Q: A tryptophan sits on a strand of the target, a WYL domain-containing protein from Oscillospiraceae, with a helical minibinder modelled against it.

The target sequence is: MEHEYSKREVCSPQIPQKELKFDDYFSTDIIHLKAIFPKSEKYRLIEEFGIDCYYVTDDGNLLFEWDFASYSNMQSWVFSFGDKVIVLEPLKLCKNRKQQAENIAKKETEYDI

The starting binder is: QNAIEEIVKALRRMLRRMERVRRRFAAKIERVAASGDPDSPRRVVRLLRRFRNLMRQMIRQLIRFLIRYLERYLRQ

Co-folded model of the target and the binder:
């Protein structure tokens, strides 16, 4: 306990090494999201993007395709659908979602939740 | 002074990104208009909506950056 507190006190207020950098904030290229939504989410998609944002798949689901300027905004929006959405592209988002789901499950088990 | 230079860099970078997007959509619209497709007016409207959406997203990015940058600068 004292060791960790003492370390913090000896380390004077650290100016973060990662300042707000222009290149980091605008470095993201335009991102193309390709994802499958259930038909129950149809009107939420249409309201925000219009009727041309998806194609109906053979099984009645919605293949959504849209360009985003911000990866973090796209990721947050996609995560708001929970497990209802299946991400096909970009691969980075597929992996992030899988990792986050595993982390959430681990934390809830660890803290008896 | 350094803050003004960073703001100018942000504006120039965003304008370059917006110009690239504009050129891409202009080319798509021209191809659709030249296709002879009876549905080309509806397809152009779809392209304009997608273009408008991307412009809106990039402006929001820029505004958020400028606000956060200035708030951090003023705390110093």
């Amino acid at each position: 306990m004292e060791h960790e507190y003492s370390k913090r006190e000896v380390c004077s207020p650290q100016i973060p090494q990662k300042e707000l950098k222009f290149d980091d904030y605008f470095s993201t290229d335009i991102i193309h999201l390709k994802a499958i939504f259930p038909k129950s989410e149809k009107y939420r998609l249409i309201e925000e993007f219009g009727i041309d944002c998806y194609y109906v798949t053979d099984d009645g689901n919605l293949l959504f395709e849209w360009d985003f300027a911000s990866y973090s905004n796209m990721q947050s929006w996609v995560f708001s659908f929970g497990d209802k959405v299946i991400v096909l592209e970009p691969l980075k988002l597929c992996k992030n979602r899988k990792q986050q789901a595993e982390n959430i499950a681990k934390k809830e088990t660890e803290y008896d939740i | 002074q350094n803050a003004i230079e960073e703001i100018v860099k942000a504006l120039r970078r965003m304008l370059r990104r917006m110009e690239r997007v504009r050129r891409r959509f202009a080319a798509k619209i021209e191809r659709v208009a030249a296709s002879g497709d009876p549905d080309s007016p509806r397809r152009v409207v779809r392209l304009l909506r997608r273009f408008r959406n991307l412009m809106r997203q990039m402006i929001r990015q820029l505004i958020r950056f400028l606000i956060r940058y200035l708030e951090r600068y003023l705390r110093q």

How do the two meet?

A: The structures and outcomes here all come from prediction, and no experiment confirms them. That tryptophan, Trp66, leads into target Asp67, Phe68 and Ala69. The binder's second helix lies along this stretch, also reaching the target's loop residues Ile30 and Asp52. Both binder helices cover an aromatic patch formed by target Phe22, Tyr25 and Phe26. Each trial is compared with the reference, the best design so far, which begins as the starting binder.

Q: What comes of L54Q with F65Y, both in the second helix?

A: Predicted binding is greatly reduced. In the reference, binder Leu54 rests against target Ile30, Asp67 and Phe68, while binder Phe65 covers the aromatic patch. The variant cannot be placed reliably. Both edits add polar groups to largely nonpolar contacts, a plausible cost, but their effects cannot be separated.

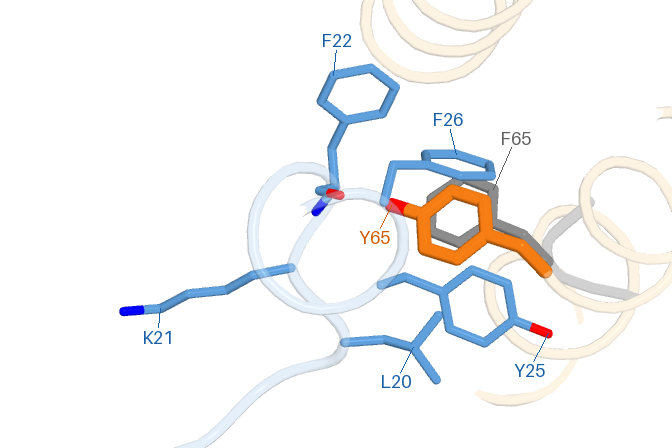
F65Y is laid onto the earlier pose, with the old side chain gray, the new one orange, and target residues including Phe22, Tyr25 and Phe26 blue. These views use one predicted model apiece and draw its polar contacts as dashes; only those that persist from model to model count as bonds in the text.

Q: And Q57E, on the same helix?

A: It is far inferior by the score. Binder Gln57 hydrogen-bonds to the backbone of target Asp67 and Ala69 and leans on Phe68. With glutamate, no dependable arrangement emerges. Glutamine's amide can both donate and accept hydrogen bonds, whereas charged glutamate only accepts, which may suit this backbone less well.

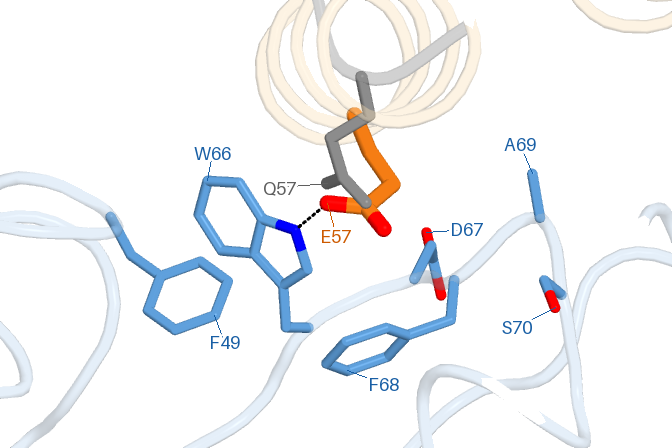
Q57E is shown with target Asp67, Phe68 and Ala69.

Q: What does L54G do alone?

A: Predicted binding is much weaker, and the binder's placement becomes uncertain. Glycine removes the side chain that meets target Ile30, Asp67 and Phe68. It probably leaves a gap, and its flexibility may also loosen the helix.

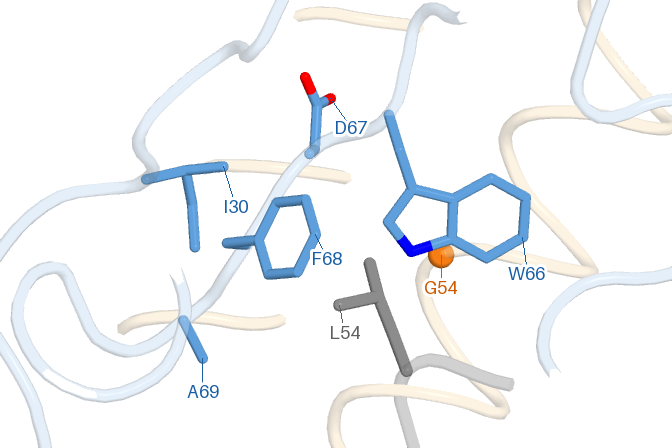
L54G appears beside target Ile30, Asp67 and Phe68.

Q: How about V45R with N53S, in the second helix?

A: Predicted binding is improved, and both edits enter the reference. Binder position 45 makes no lasting target contact before or after. The smaller Ser53 keeps asparagine's hydrogen bond and packing with target Trp66. Nearby, binder Arg46 gains contact with target Tyr55 and a bond to the Asp52 backbone, which binder Arg50 gives up. Neither edit can be credited alone.

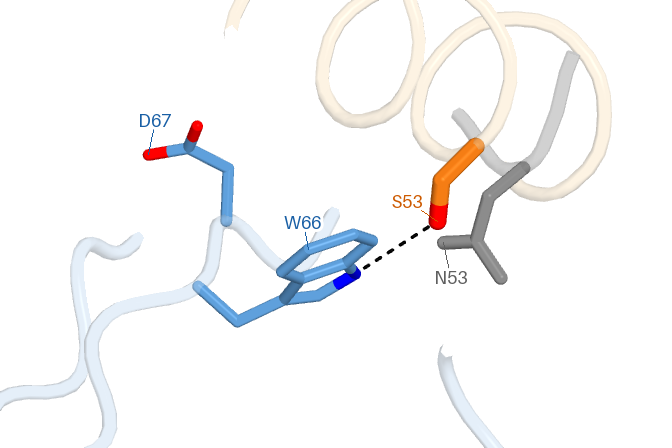
N53S is drawn with target Trp66 and Asp67.

Q: From there, what happens with L54R?

A: Predicted binding is sharply reduced. Binder Leu54 now touches target Ala69 as well as Ile30, Asp67 and Phe68, while the arginine variant has no trustworthy placement. A long, charged side chain is presumably hard to bury here.

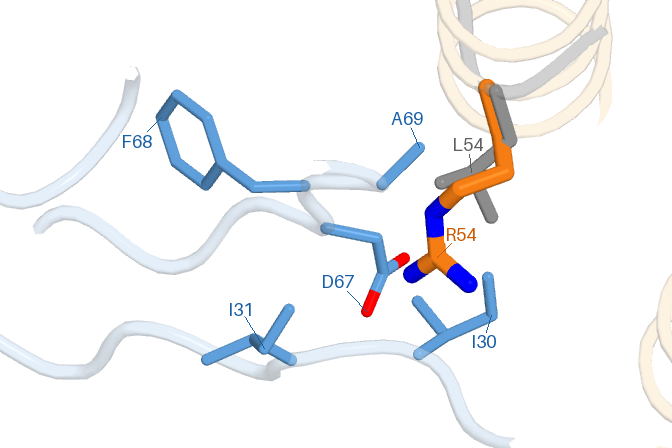
L54R is laid onto the earlier pose near target Ile30, Phe68 and Ala69.

Q: In the first helix, how does R17E fare?

A: Predicted binding is weaker. Binder Arg17 hydrogen-bonds to the backbone of target Ser27, Asp29 and Ala69, whereas Glu17 just lies against target Phe26. Binder Gln61 also loses its hold on target Ala69. Some contacts appear elsewhere, but they apparently do not make up for arginine's reach and hydrogen-bond donors.

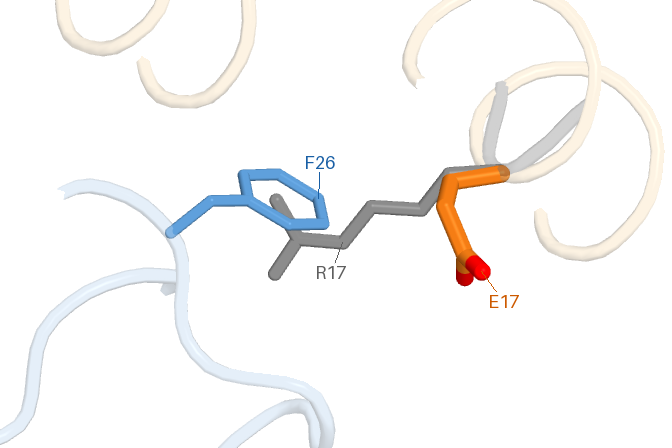
R17E is shown by target Phe26, with the old binder laid onto the new pose.

Q: And R13V together with R17Y?

A: The pair is inferior by the score. Binder Arg13 touches target Phe26 and bonds to its backbone, while Val13 meets target Phe22 instead. Binder Tyr17 bonds to the backbone of target Thr28, Asp29 and Ile30, but lacks arginine's link to Ala69. That link may matter, though either edit could be responsible.

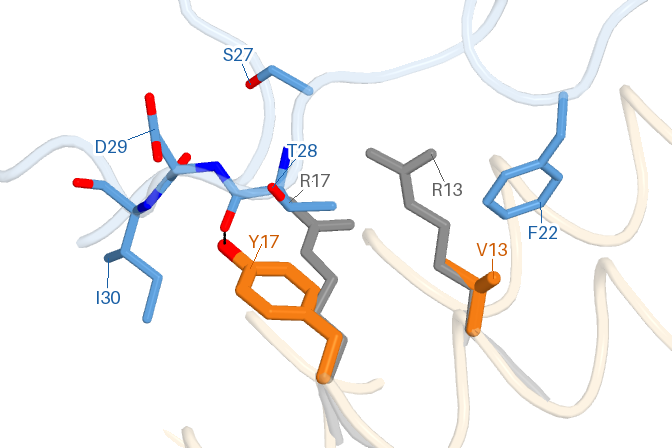
R13V and R17Y appear with target Phe22, Thr28, Asp29 and Ile30, with the old binder overlaid on the new pose.

Q: What about S53H with L54E?

A: Predicted binding is far weaker. In the reference, binder Ser53 engages target Trp66, and Leu54 nestles against target Ile30 and Phe68. The variant's contacts are too uncertain to describe. A penalty for burying glutamate would fit the other edits at position 54, but the bulkier histidine may contribute.

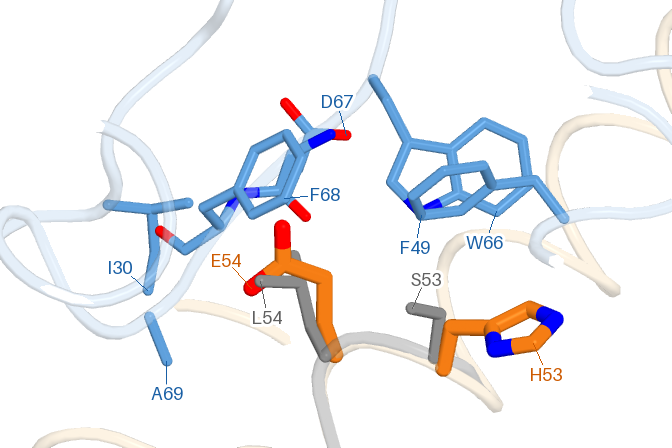
S53H and L54E are laid onto the earlier pose beside target Ile30, Trp66 and Phe68.

Q: What is the effect of R13K?

A: Predicted binding is essentially unchanged, so the reference keeps Arg13. Lysine gives up arginine's contacts with target Phe26 and forms a salt bridge with target Asp23, seemingly an even trade between two long, positive side chains.

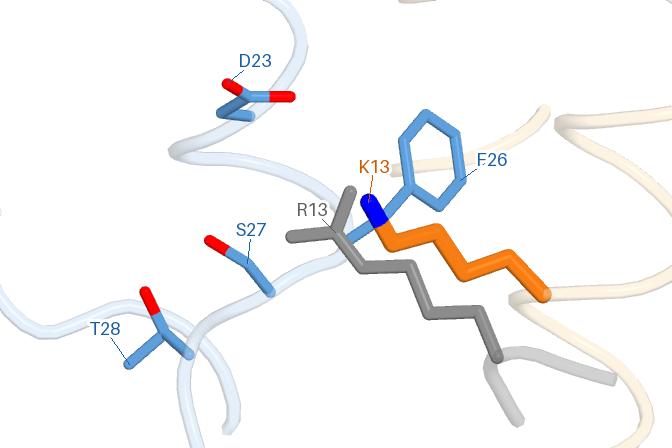
R13K is drawn near target Asp23 and Phe26.

Q: How does R46M, in the second helix, turn out?

A: It is superior by the score and is carried forward. Binder Arg46 hydrogen-bonds to target Tyr55 and the backbone of Asp52 and Glu65. Met46 drops those bonds but keeps the packing against Asp52 and Tyr55, adding target Cys53. Binder Asp39 picks up a bond to Tyr55, and binder Ala10 and Arg13 meet target Phe22. A flexible, nonpolar chain may simply fit this surface more closely.

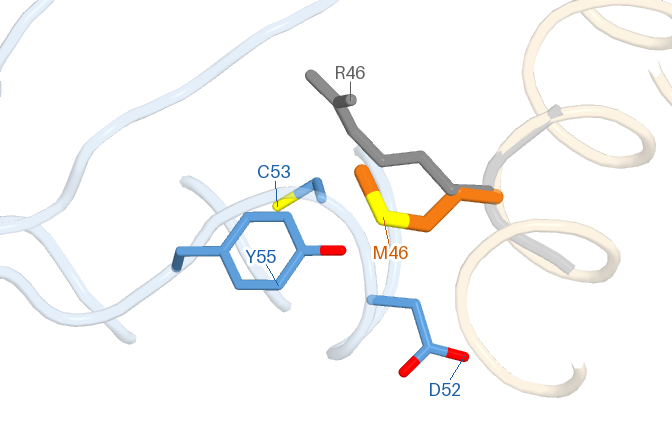
R46M is shown with target Asp52, Cys53 and Tyr55, with the old binder laid onto the new pose.

Q: And R49Y, a turn further along?

A: Predicted binding is reduced. Binder Arg49 forms a salt bridge with target Asp52, while Tyr49 lies against target Trp66. The aromatic contact seems a poor substitute for pairing with the acidic loop.

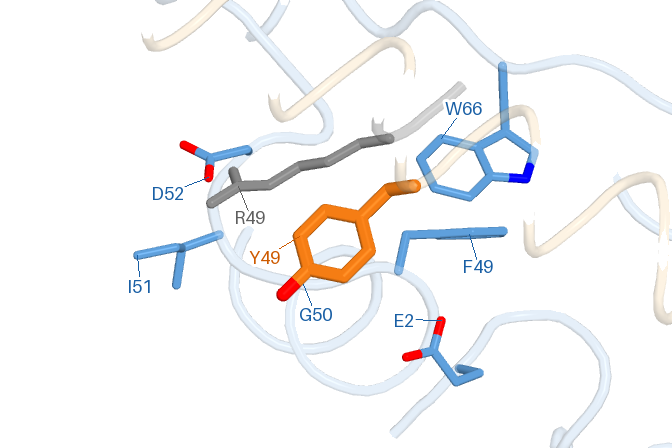
R49Y appears with target Asp52 and Trp66.

Q: Back in the first helix, what does V21A do?

A: Predicted binding is stronger, and Ala21 joins the reference. Valine presses against target Ile30, which alanine only grazes. Binder Phe25 now meets target Asp67, and binder Arg72 bonds to the backbone of target Lys18, although binder Arg42 loses a bond to target Tyr55. Less bulk may let the helix settle closer.

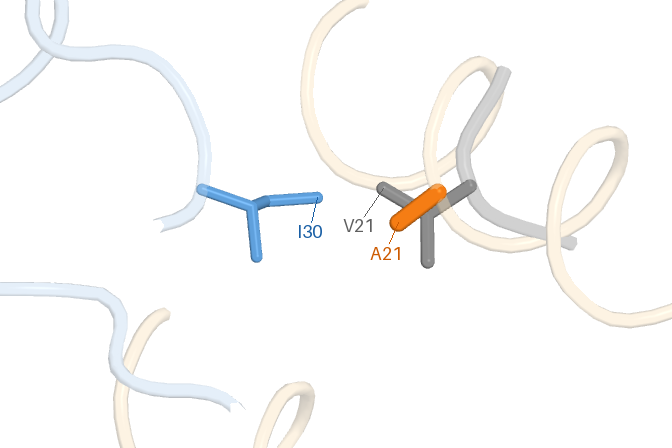
V21A is drawn opposite target Ile30.

Q: How does Q57E behave in this reference?

A: Predicted binding is again weaker, though the drop is less severe. Binder Glu57 still touches target Phe68 and bonds to the Ala69 backbone, but exchanges the Asp67 backbone bond for one to Ser70. This fits the idea that the strand prefers an amide that can donate a hydrogen bond.

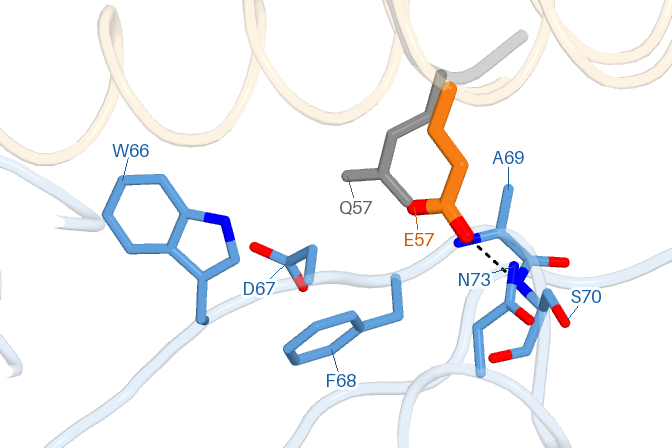
Q57E is shown among target Asp67, Phe68, Ala69 and Ser70.

Q: What about Y69M, far along the second helix?

A: Predicted binding stays about the same, and the edit is not kept. Binder Tyr69 only brushes target Leu20, and methionine finds no consistent partner, so little seems to depend on this ring.

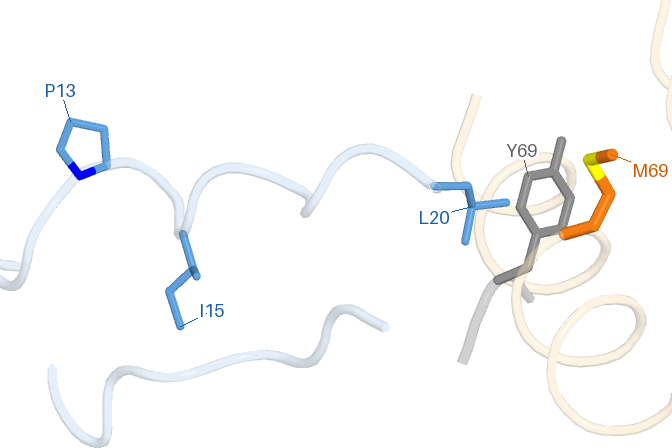
Y69M appears near target Pro13, Ile15 and Leu20.

Q: And L62Y, in the same helix?

A: It is roughly level by the score, so binder Leu62 stays. Leucine sits against target Phe26, whereas tyrosine hardly reaches it and the binder shifts position. The contacts do not explain why this costs so little.

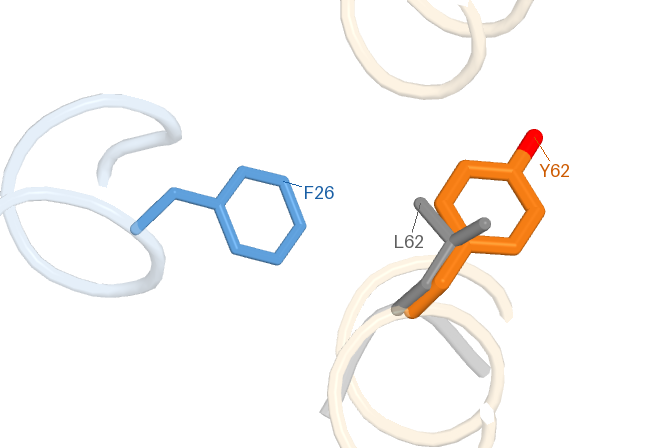
L62Y is drawn with target Phe26.

Q: What follows from A21K?

A: Predicted binding is greatly reduced. Binder Lys21 makes fuller contact with target Ile30 than alanine does, but binder Arg17, Phe25 and Leu54 lose their links to target Ala69, Asp67 and Phe68, respectively. The long, charged side chain may wedge the surfaces apart.

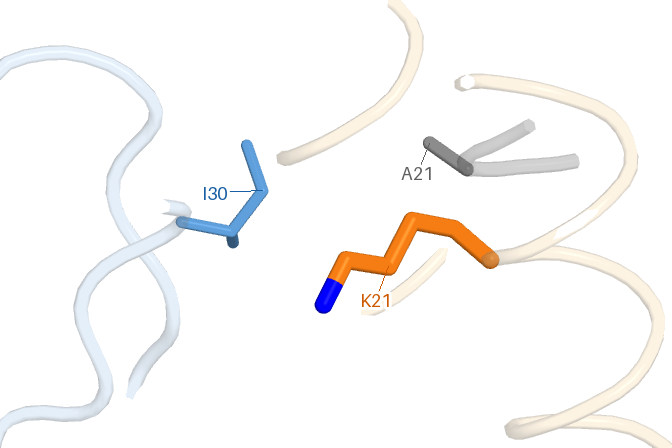
A21K is shown beside target Ile30.

Q: Which design is best overall?

A: The one carrying V21A, V45R, R46M and N53S. Its predicted binding is much stronger than the starting binder's, and its interface is modelled with confidence.

Its sequence is: QNAIEEIVKALRRMLRRMERARRRFAAKIERVAASGDPDSPRRVRMLLRRFRSLMRQMIRQLIRFLIRYLERYLRQ

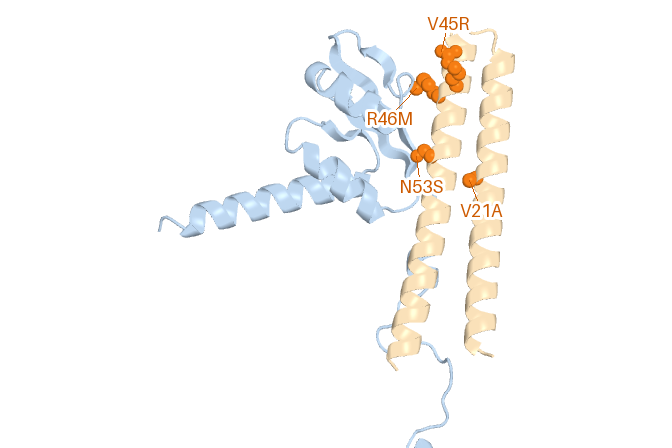
The whole final complex has the target in pale blue and the binder in pale orange, with side chains that differ from the start as orange spheres.

Q: So what does this target want from a binder?

A: The predictions favor a nonpolar anchor flanked by hydrogen bonds to the target's backbone. Binder Leu54 supplies the anchor at target Ile30 and Phe68, while binder Gln57 and Arg17 supply the bonds. Binder Phe65 covers the aromatic patch, though no trial isolates its contribution.

Around that center, they favor a small residue at binder position 21 and methionine at 46, against target Cys53 and Tyr55. Positive charge appears to suit target Asp52, which pairs with binder Arg42 and Arg45 in the final model. Binder Ser53 is enough to engage target Trp66, and binder positions 13, 62 and 69 tolerate the single edits tried.

The predictions argue against glycine or charge at binder position 54, acids at 17 or 57, bulk at 21, and trading Arg49 for tyrosine.